Researcher: A methionine on a strand of the target, large ribosomal subunit protein uL14m from Neurospora crassa, lies against two helices of a 91-residue minibinder.

The target sequence is: MIQLKTMLNCIDNSGAALVECAMVVGQKRHASIGDRIVVVVQKQRGADSAGMAASSAATKVKRGDIRHAVVVRTKQKVQRRDGSVVRFDDNACVLINKAGDPIGSRINGVVGQELRKKKWSKILSMAPMQA

The starting binder is: DDEELDEKAEILLKKLRKKAKGKDKKNIYRFMEFLQGGRAEYLKYLTDEKMIDKFVEMLFEKIEEKNGEWTEEEFEELLEELFEKIKKENQ

Backbone model:
């Protein structure tokens, strides 16, 4: 369940590795896949020396930066309309700017299908797989 | 989805983190939980950035009085008192 203090893996190439939820947009207590949150960068990737697929489009983020993010995976069980129940092994997010555009250019890993309901089409197109 | 309330909350988060300089993280999260626990409407009394700055200053002055040693109940009462004070100043 994503709430304040929840740690999330950042799975894009924006420069963040681990972030902490500091606010859920919409003044609610919990965030689900497709919800926007405000996070604090807790751990940077080694983008300054050996970063992921070195994309010049990625902006530098530093530990302590406050950024917006979209939740793309959760450990919370979610029942879908077809009756199936889905939970991921981790909590993951993708960083976005205030306009809602991804900061990074690539996403490493699976994102939840629920992103379609919230029309996160750019994130969906960047992800290699949806589950 | 009250976009104005979300914007004010984010501004407050940023200012509080900057003022605390890595300390008082616990109290910052208590404040954010207070808002998300149904009290975000208090943000309407922070009508501009000047009032936001004033609230931040008042809060940190009170936190320093007890060396940051506030119980959860005391902290909630403090927050309510500070917002009521701001509300009266907006007459």
């Amino acid at each position: 369940m994503i709430q304040l203090k929840t740690m999330l893996n950042c799975i894009d190439n924006s420069g963040a590795a681990l972030v902490e939820c500091a606010m859920v947009v919409g003044q609610k207590r919990h965030a689900s896949i497709g919800d926007r949150i405000v996070v604090v960068v807790q751990k940077q990737r080694g983008a300054d020396s050996a970063g992921m697929a070195a994309s010049s489009a990625a902006t530098k983020v530093k530990r302590g930066d406050i950024r917006h993010a979209v939740v793309v995976r959760t450990k919370q069980k979610v029942q879908r309309r077809d009756g199936s129940v889905v939970r991921f092994d981790d909590n993951a997010c993708v960083l976005i700017n205030k306009a809602g555009d991804p900061i990074g250019s690539r996403i490493n890993g699976v994102v939840g299908q629920e992103l379609r309901k919230k029309k996160w089409s750019k994130i969906l197109s960047m992800a290699p797989m949806q589950a | 989805d009250d976009e104005e309330l979300d914007e004010k909350a984010e501004i407050l988060l940023k200012k509080l983190r900057k003022k605390a300089k890595g300390k008082d993280k616990k109290n910052i999260y208590r404040f954010m939980e207070f808002l998300q626990g149904g009290r975000a409407e208090y943000l309407k009394y922070l009508t501009d950035e000047k009032m936001i700055d004033k609230f931040v200053e008042m809060l940190f002055e009170k936190i320093e009085e007890k060396n940051g040693e506030w119980t959860e109940e005391e902290f909630e009462e403090l927050l309510e008192e500070l917002f009521e004070k701001i509300k009266k100043e907006n007459q």

How do they meet?

Modeller: Nothing here is measured in a lab: structures and outcomes alike are computed predictions. That methionine, M23, touches binder D6 and A9 on helix 1 and M32 on helix 2. Helix 1 also reaches the target's V25–Q27 loop and its strand residues V40, I66 and H68, while helix 2 meets target L4, K5 and E20.

Researcher: Does the binder's D6F/Y29I variant bind more tightly than the starting design?

Modeller: No, it is predicted to bind far less tightly. Binder D6 originally hydrogen-bonds to target Q27 and the G26 and Q27 backbone, and binder Y29 to target E20. Neither new side chain can make such bonds, but the variant cannot be placed reliably, so its contacts are unknown and neither replacement can be singled out.

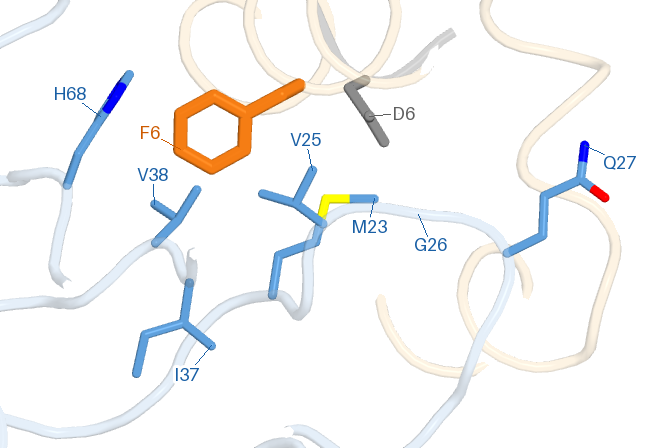
D6F is shown with the old side chain gray, the new one orange, and target residues including M23, G26 and Q27 blue. Only one of the repeated predictions is pictured each time, with dashes for its possible hydrogen bonds; a bond that most other predictions lack is treated as absent in the text.

Researcher: If D6V/A9I were made, would it lose grip on the target?

Modeller: Yes, its predicted grip would loosen greatly, again with no dependable placement. Valine cannot supply the aspartate's hydrogen bonds, and isoleucine may crowd target M23 where alanine fits. The starting design stays.

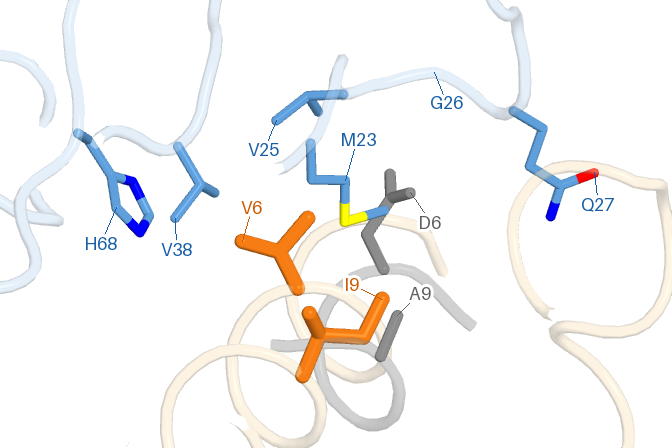
D6V/A9I is shown with target M23, V25, G26 and Q27.

Researcher: How should K14R/D24Y rank against the starting design?

Modeller: Above it in predicted binding, so both replacements carry forward. On helix 1, K14 rests against target I66, near the like charge of target K98. Arginine keeps the I66 contact, adds a hydrogen bond to its backbone and no longer sits close to K98. That plausibly helps, although loop residue 24, without a lasting target contact in either form, may also contribute.

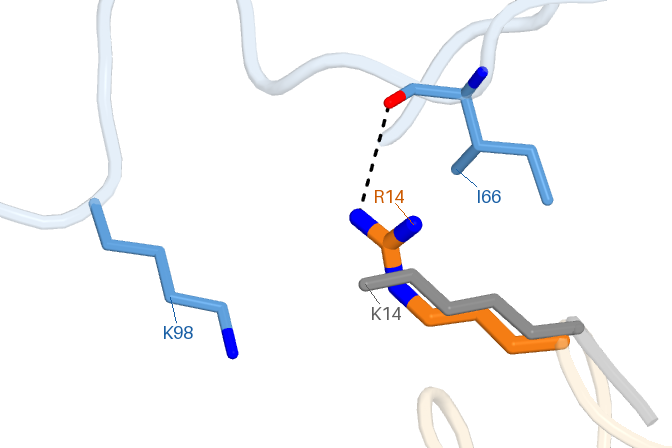
K14R is shown with target I66 and K98.

Researcher: Is binding lower or higher after R17F?

Modeller: Slightly higher in the prediction, and F17 is kept. This helix 1 position lies against target V40 and I66 either way. Phenylalanine gives up arginine's hydrogen bond to the target G64 backbone, but its ring probably suits those nonpolar side chains better.

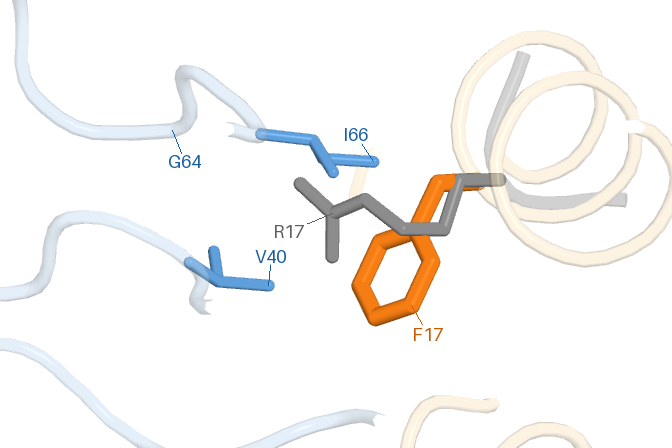
R17F is shown with target V40, G64 and I66.

Researcher: Does M32F/I86L bind more tightly than the best design so far?

Modeller: No, far less tightly, as modelled. Binder M32 nestles against target L4 and M23, whereas phenylalanine only grazes L4 and A22. Binder D6 also loses its contact with target M23 and its bond to the Q27 backbone. A rigid ring may fit worse than flexible methionine, though I86L, away from the target on helix 5, cannot be excluded.

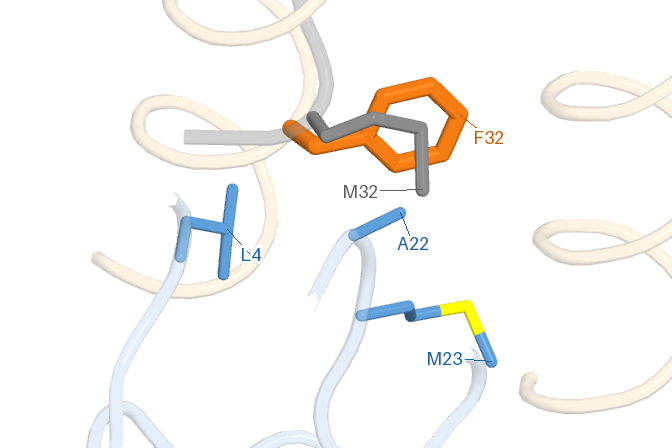
M32F is shown with target L4, A22 and M23.

Researcher: Would A9Q/E89A lose grip?

Modeller: No, its expected grip stays about the same, and it is not adopted. Binder Q9 still touches target M23 and adds a hydrogen bond to Q27, but binder M32 loses M23, perhaps offsetting the gain. Position 89 on helix 5 has no steady target partner.

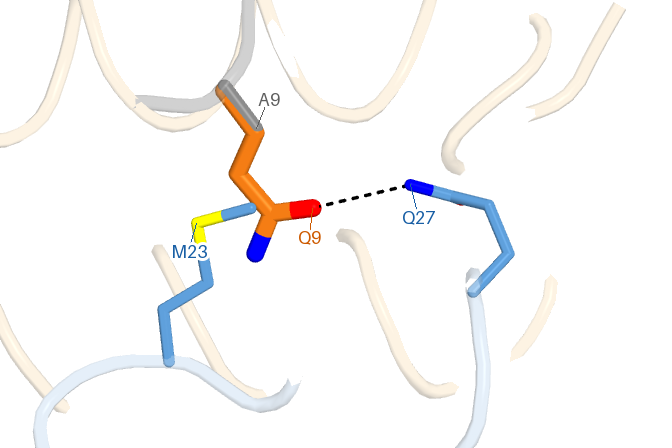
A9Q is shown with target M23 and Q27.

Researcher: Where does E7D rank?

Modeller: Level with the best design so far in predicted binding, so E7 stays. Either acid on helix 1 forms a salt bridge with target K98, suggesting that this pairing tolerates a shorter side chain.

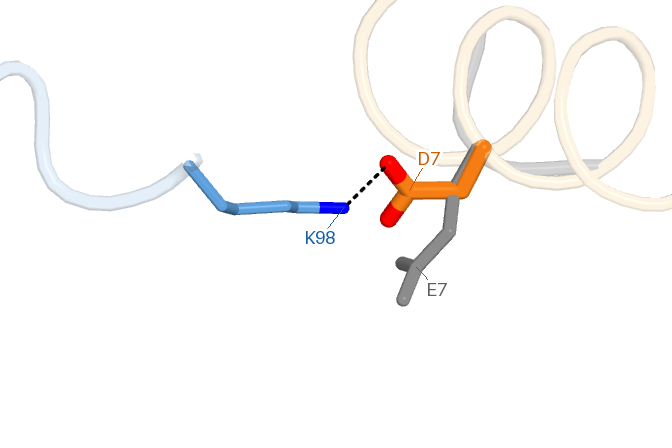
E7D is shown with target K98.

Researcher: Is binding lower or higher after A9Q/G22P?

Modeller: Neither; computed binding is essentially the same, and the pair is left behind. Binder Q9 again adds a bond to target Q27 while binder M32 loses target M23. Loop position 22 of the binder stays out of the interface as glycine or proline.

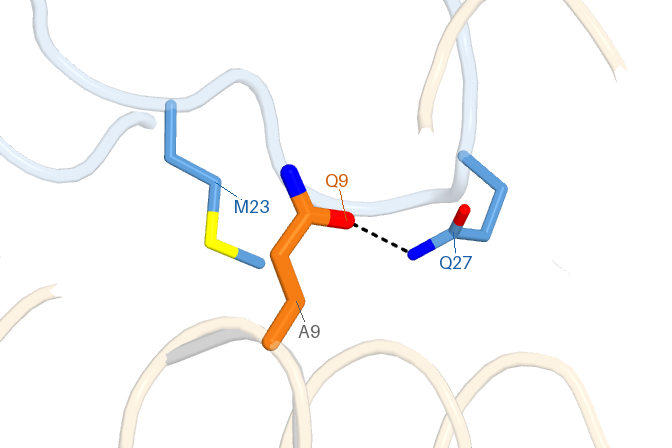
A9Q appears beside target M23 and Q27.

Researcher: Does K19L bind more tightly?

Modeller: No, about as tightly in the prediction, so K19 remains. Neither residue at this helix 1 position engages the target. Elsewhere, binder Q36 trades a hydrogen bond to the target V24 backbone for a backbone-mediated one with target R29.

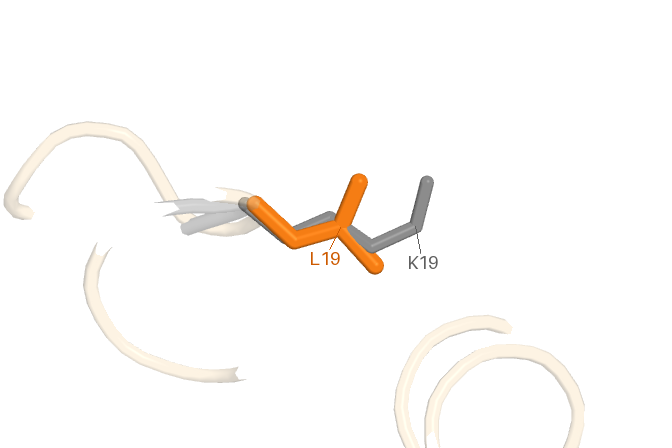
K19L is shown with no target residue close enough to draw.

Researcher: Would D6H lose grip?

Modeller: Yes, its modelled grip would loosen greatly. Histidine still touches target M23 and V25 and bonds to the G26 backbone, but loses aspartate's bonds to the Q27 side chain and backbone. Binder L5 also loses target Q27. This lone replacement suggests that a compact hydrogen-bond acceptor suits the target loop much better than a ring.

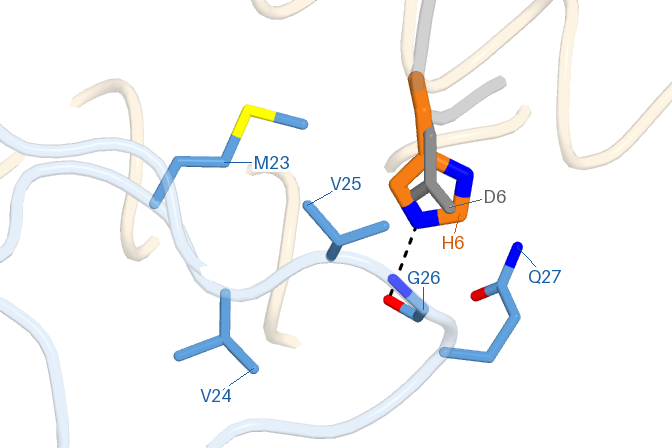
D6H is shown with target M23, V25, G26 and Q27.

Researcher: How should F17M/Y29R rank?

Modeller: Below the best design so far in predicted binding. Binder M17 keeps the contacts with target V40 and I66. On helix 2, arginine loses tyrosine's contacts with target E20 and A22 and brings positive charge near target K5. Binder K25 also loses its salt bridge to E20. Repulsion is a plausible cause, but the methionine may share the blame.

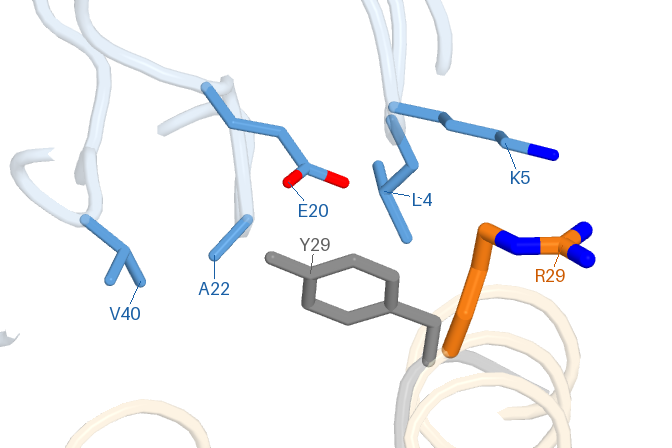
Y29R is shown with target L4, K5, E20 and A22.

Researcher: Is binding lower or higher after E10N?

Modeller: Much lower, by prediction. E10 on helix 1 lies against target H68 and hydrogen-bonds to it, while asparagine merely brushes target M23, V38 and H68. The shorter, neutral side chain probably lacks the reach or charge to hold the histidine.

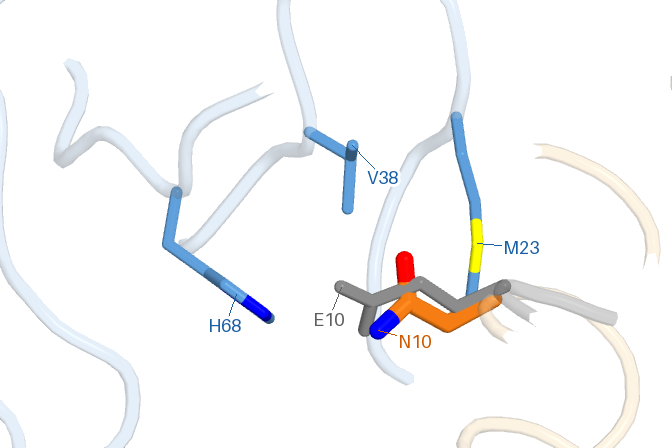
E10N is shown with target M23, V38 and H68.

Researcher: Does L13F/Q36D bind more tightly?

Modeller: No, it is expected to bind about as tightly, and is not kept. On helix 1, F13 extends leucine's contact with target A22 to V40 and I66. In the binder loop, D36 swaps a bond to the target V24 backbone for a salt bridge with target R29. Binder E33 loses target L4, so gains and losses may cancel.

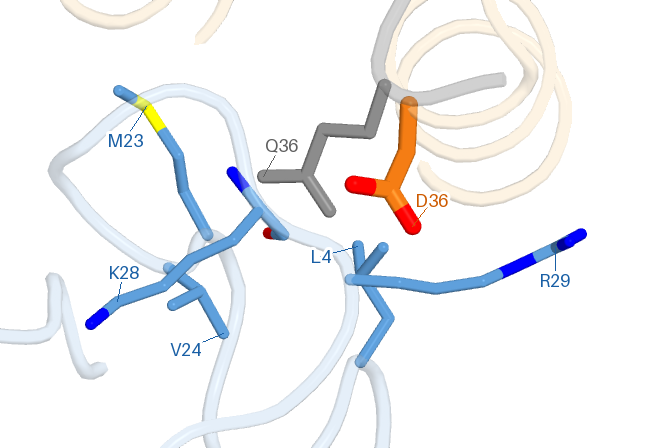
Q36D is shown with target L4, V24 and R29.

Researcher: Would D2S/E7D lose grip?

Modeller: No, its predicted grip is about the same, and neither replacement carries forward. On helix 1, D2 leans on target Q27, which serine hardly reaches, while D7 preserves the salt bridge to target K98. The position 2 contact looks dispensable.

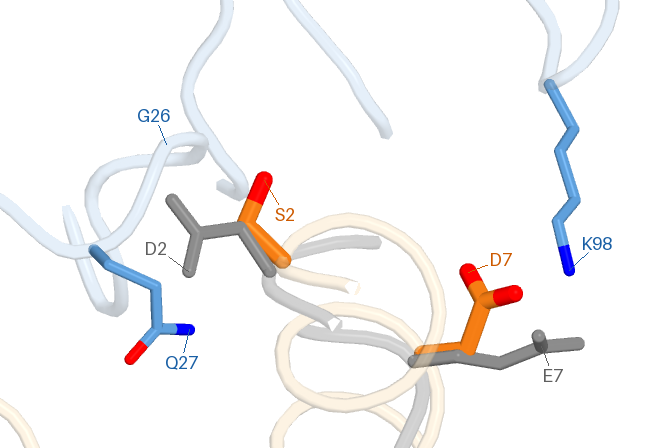
D2S/E7D is shown with target G26, Q27 and K98.

Researcher: Where does Y29E rank?

Modeller: Level with the best design so far in computed binding, so binder Y29 stays. Glutamate keeps contact with target K5, loses tyrosine's contact with A22 and bond to E20, and sits near E20's like charge. Those changes do not explain the tie, though binder Q36 may compensate by settling against target L4, M23 and V24.

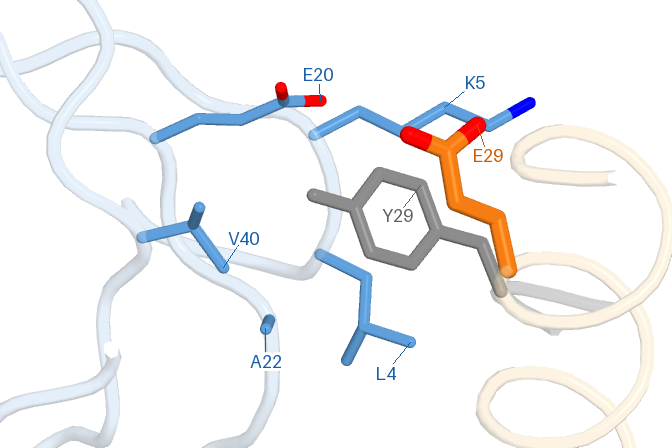
Y29E is shown with target K5, E20 and A22.

Researcher: Is binding lower or higher after K25R/Y29D?

Modeller: Lower, as modelled. On helix 2, R25 retains lysine's salt bridge to target E20. Binder D29 gains one with target K5 but gives up tyrosine's contacts with E20 and A22. Since glutamate is tolerated there, negative charge alone is an unlikely cause; aspartate's shortness or K25R could be responsible.

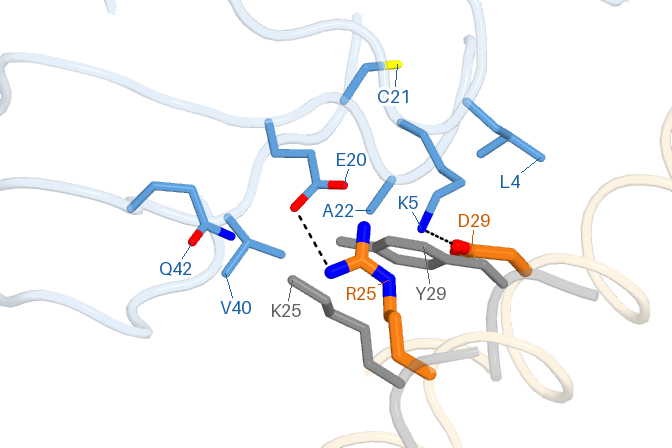
K25R/Y29D is shown with target K5, E20, A22 and Q42.

Researcher: Does F17Y/K25R bind more tightly?

Modeller: No, less tightly in the prediction. Binder Y17 still covers target V40 and I66, and binder R25 keeps the bridge to target E20 while adding a hydrogen bond to Q42. Elsewhere, binder M32 loses target L4, and binder Q36 loses target V24. A hydroxyl may be unwelcome on the nonpolar patch, or K25R may carry a cost, but neither is isolated.

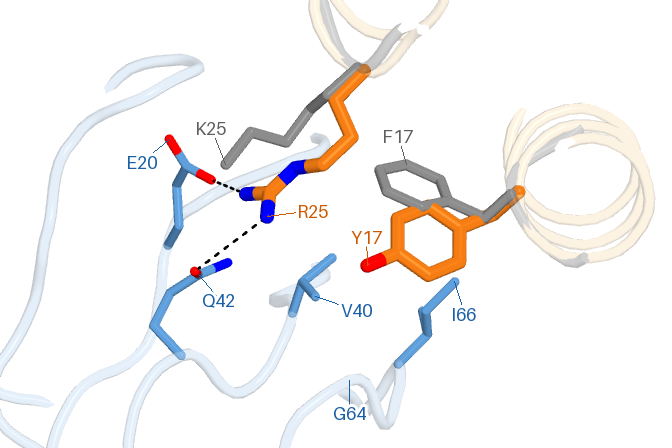
F17Y/K25R is shown with target E20, V40, Q42 and I66.

Researcher: Would D2T/Q36W lose grip?

Modeller: No, its expected grip stays about the same, and it is not adopted. Binder T2 meets target Q27 through a backbone hydrogen bond in place of aspartate's packing. Binder W36 keeps the bond to the target V24 backbone, adds one to the K28 backbone and spreads over M23, V24, Q27 and K28. Binder L5 and D6 each give up some contact with Q27, which may offset the broader coverage.

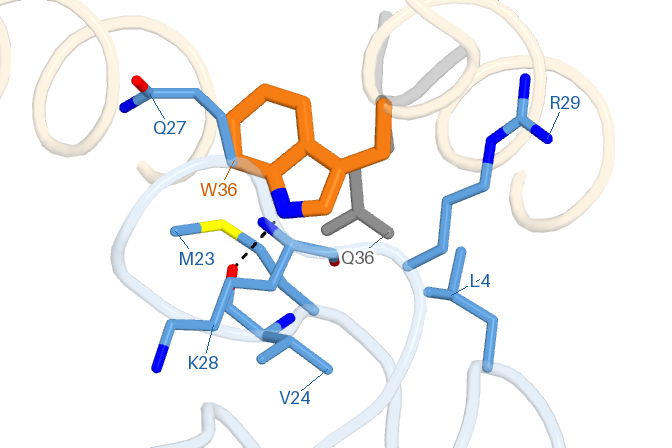
Q36W is shown with target M23, V24, Q27 and K28.

Researcher: How should D1S/F31V rank?

Modeller: Above the best design so far in predicted binding, so both are kept. Neither position 1 at the binder's tip nor 31 on helix 2 holds a steady target contact, before or after. Binder L13 gains target V38, binder Q36 moves its hydrogen bond from target V24 to R29, and binder M32 loses target L4. The effect may be indirect, and the contacts do not settle its cause.

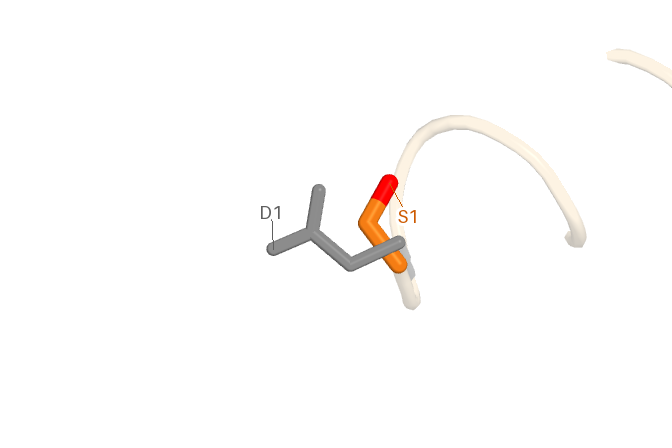
D1S is shown with no target residue close enough to draw.

Researcher: Which design is best overall?

Modeller: The one carrying D1S/K14R/R17F/D24Y/F31V, with a confidently modelled interface and predicted binding far better than the start's.

Its sequence is: SDEELDEKAEILLRKLFKKAKGKYKKNIYRVMEFLQGGRAEYLKYLTDEKMIDKFVEMLFEKIEEKNGEWTEEEFEELLEELFEKIKKENQ

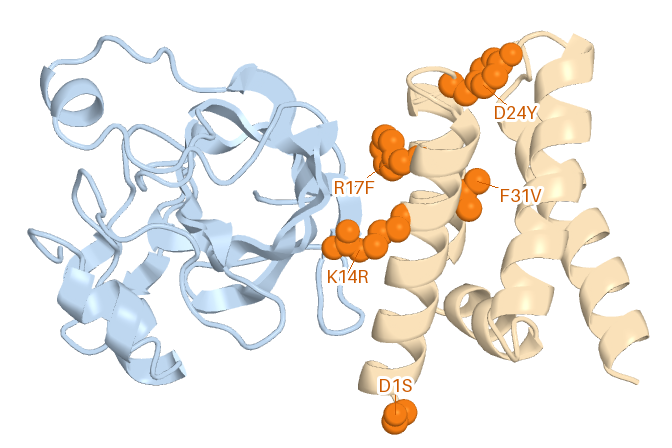
The whole final complex is shown with the target pale blue, the binder pale orange and the side chains that differ from the start as orange spheres.

Researcher: What does this target want from a binder?

Modeller: The predictions most clearly favor two acids on helix 1: a compact D6 bonding to the target's G26–Q27 loop, and a longer E10 reaching target H68. They slightly favor nonpolar F17 over arginine against target V40 and I66. Binder R14, bonding to the I66 backbone, belongs to a favored pair of replacements, as do S1 and V31 outside the interface.

On helix 2, the favored design keeps flexible M32 against target M23, K25 paired with target E20, and Y29 across target K5, E20 and A22, although glutamate does about as well at 29. Binder positions 2, 7, 9, 13 and 36 accept some alternatives, but extra contacts there bring no evident gain.

The predictions argue directly against histidine at binder position 6 and asparagine at 10. With less certainty, because the replacements come in pairs, they also discourage nonpolar side chains at 6, phenylalanine at 32, arginine at 25, and arginine or aspartate at 29.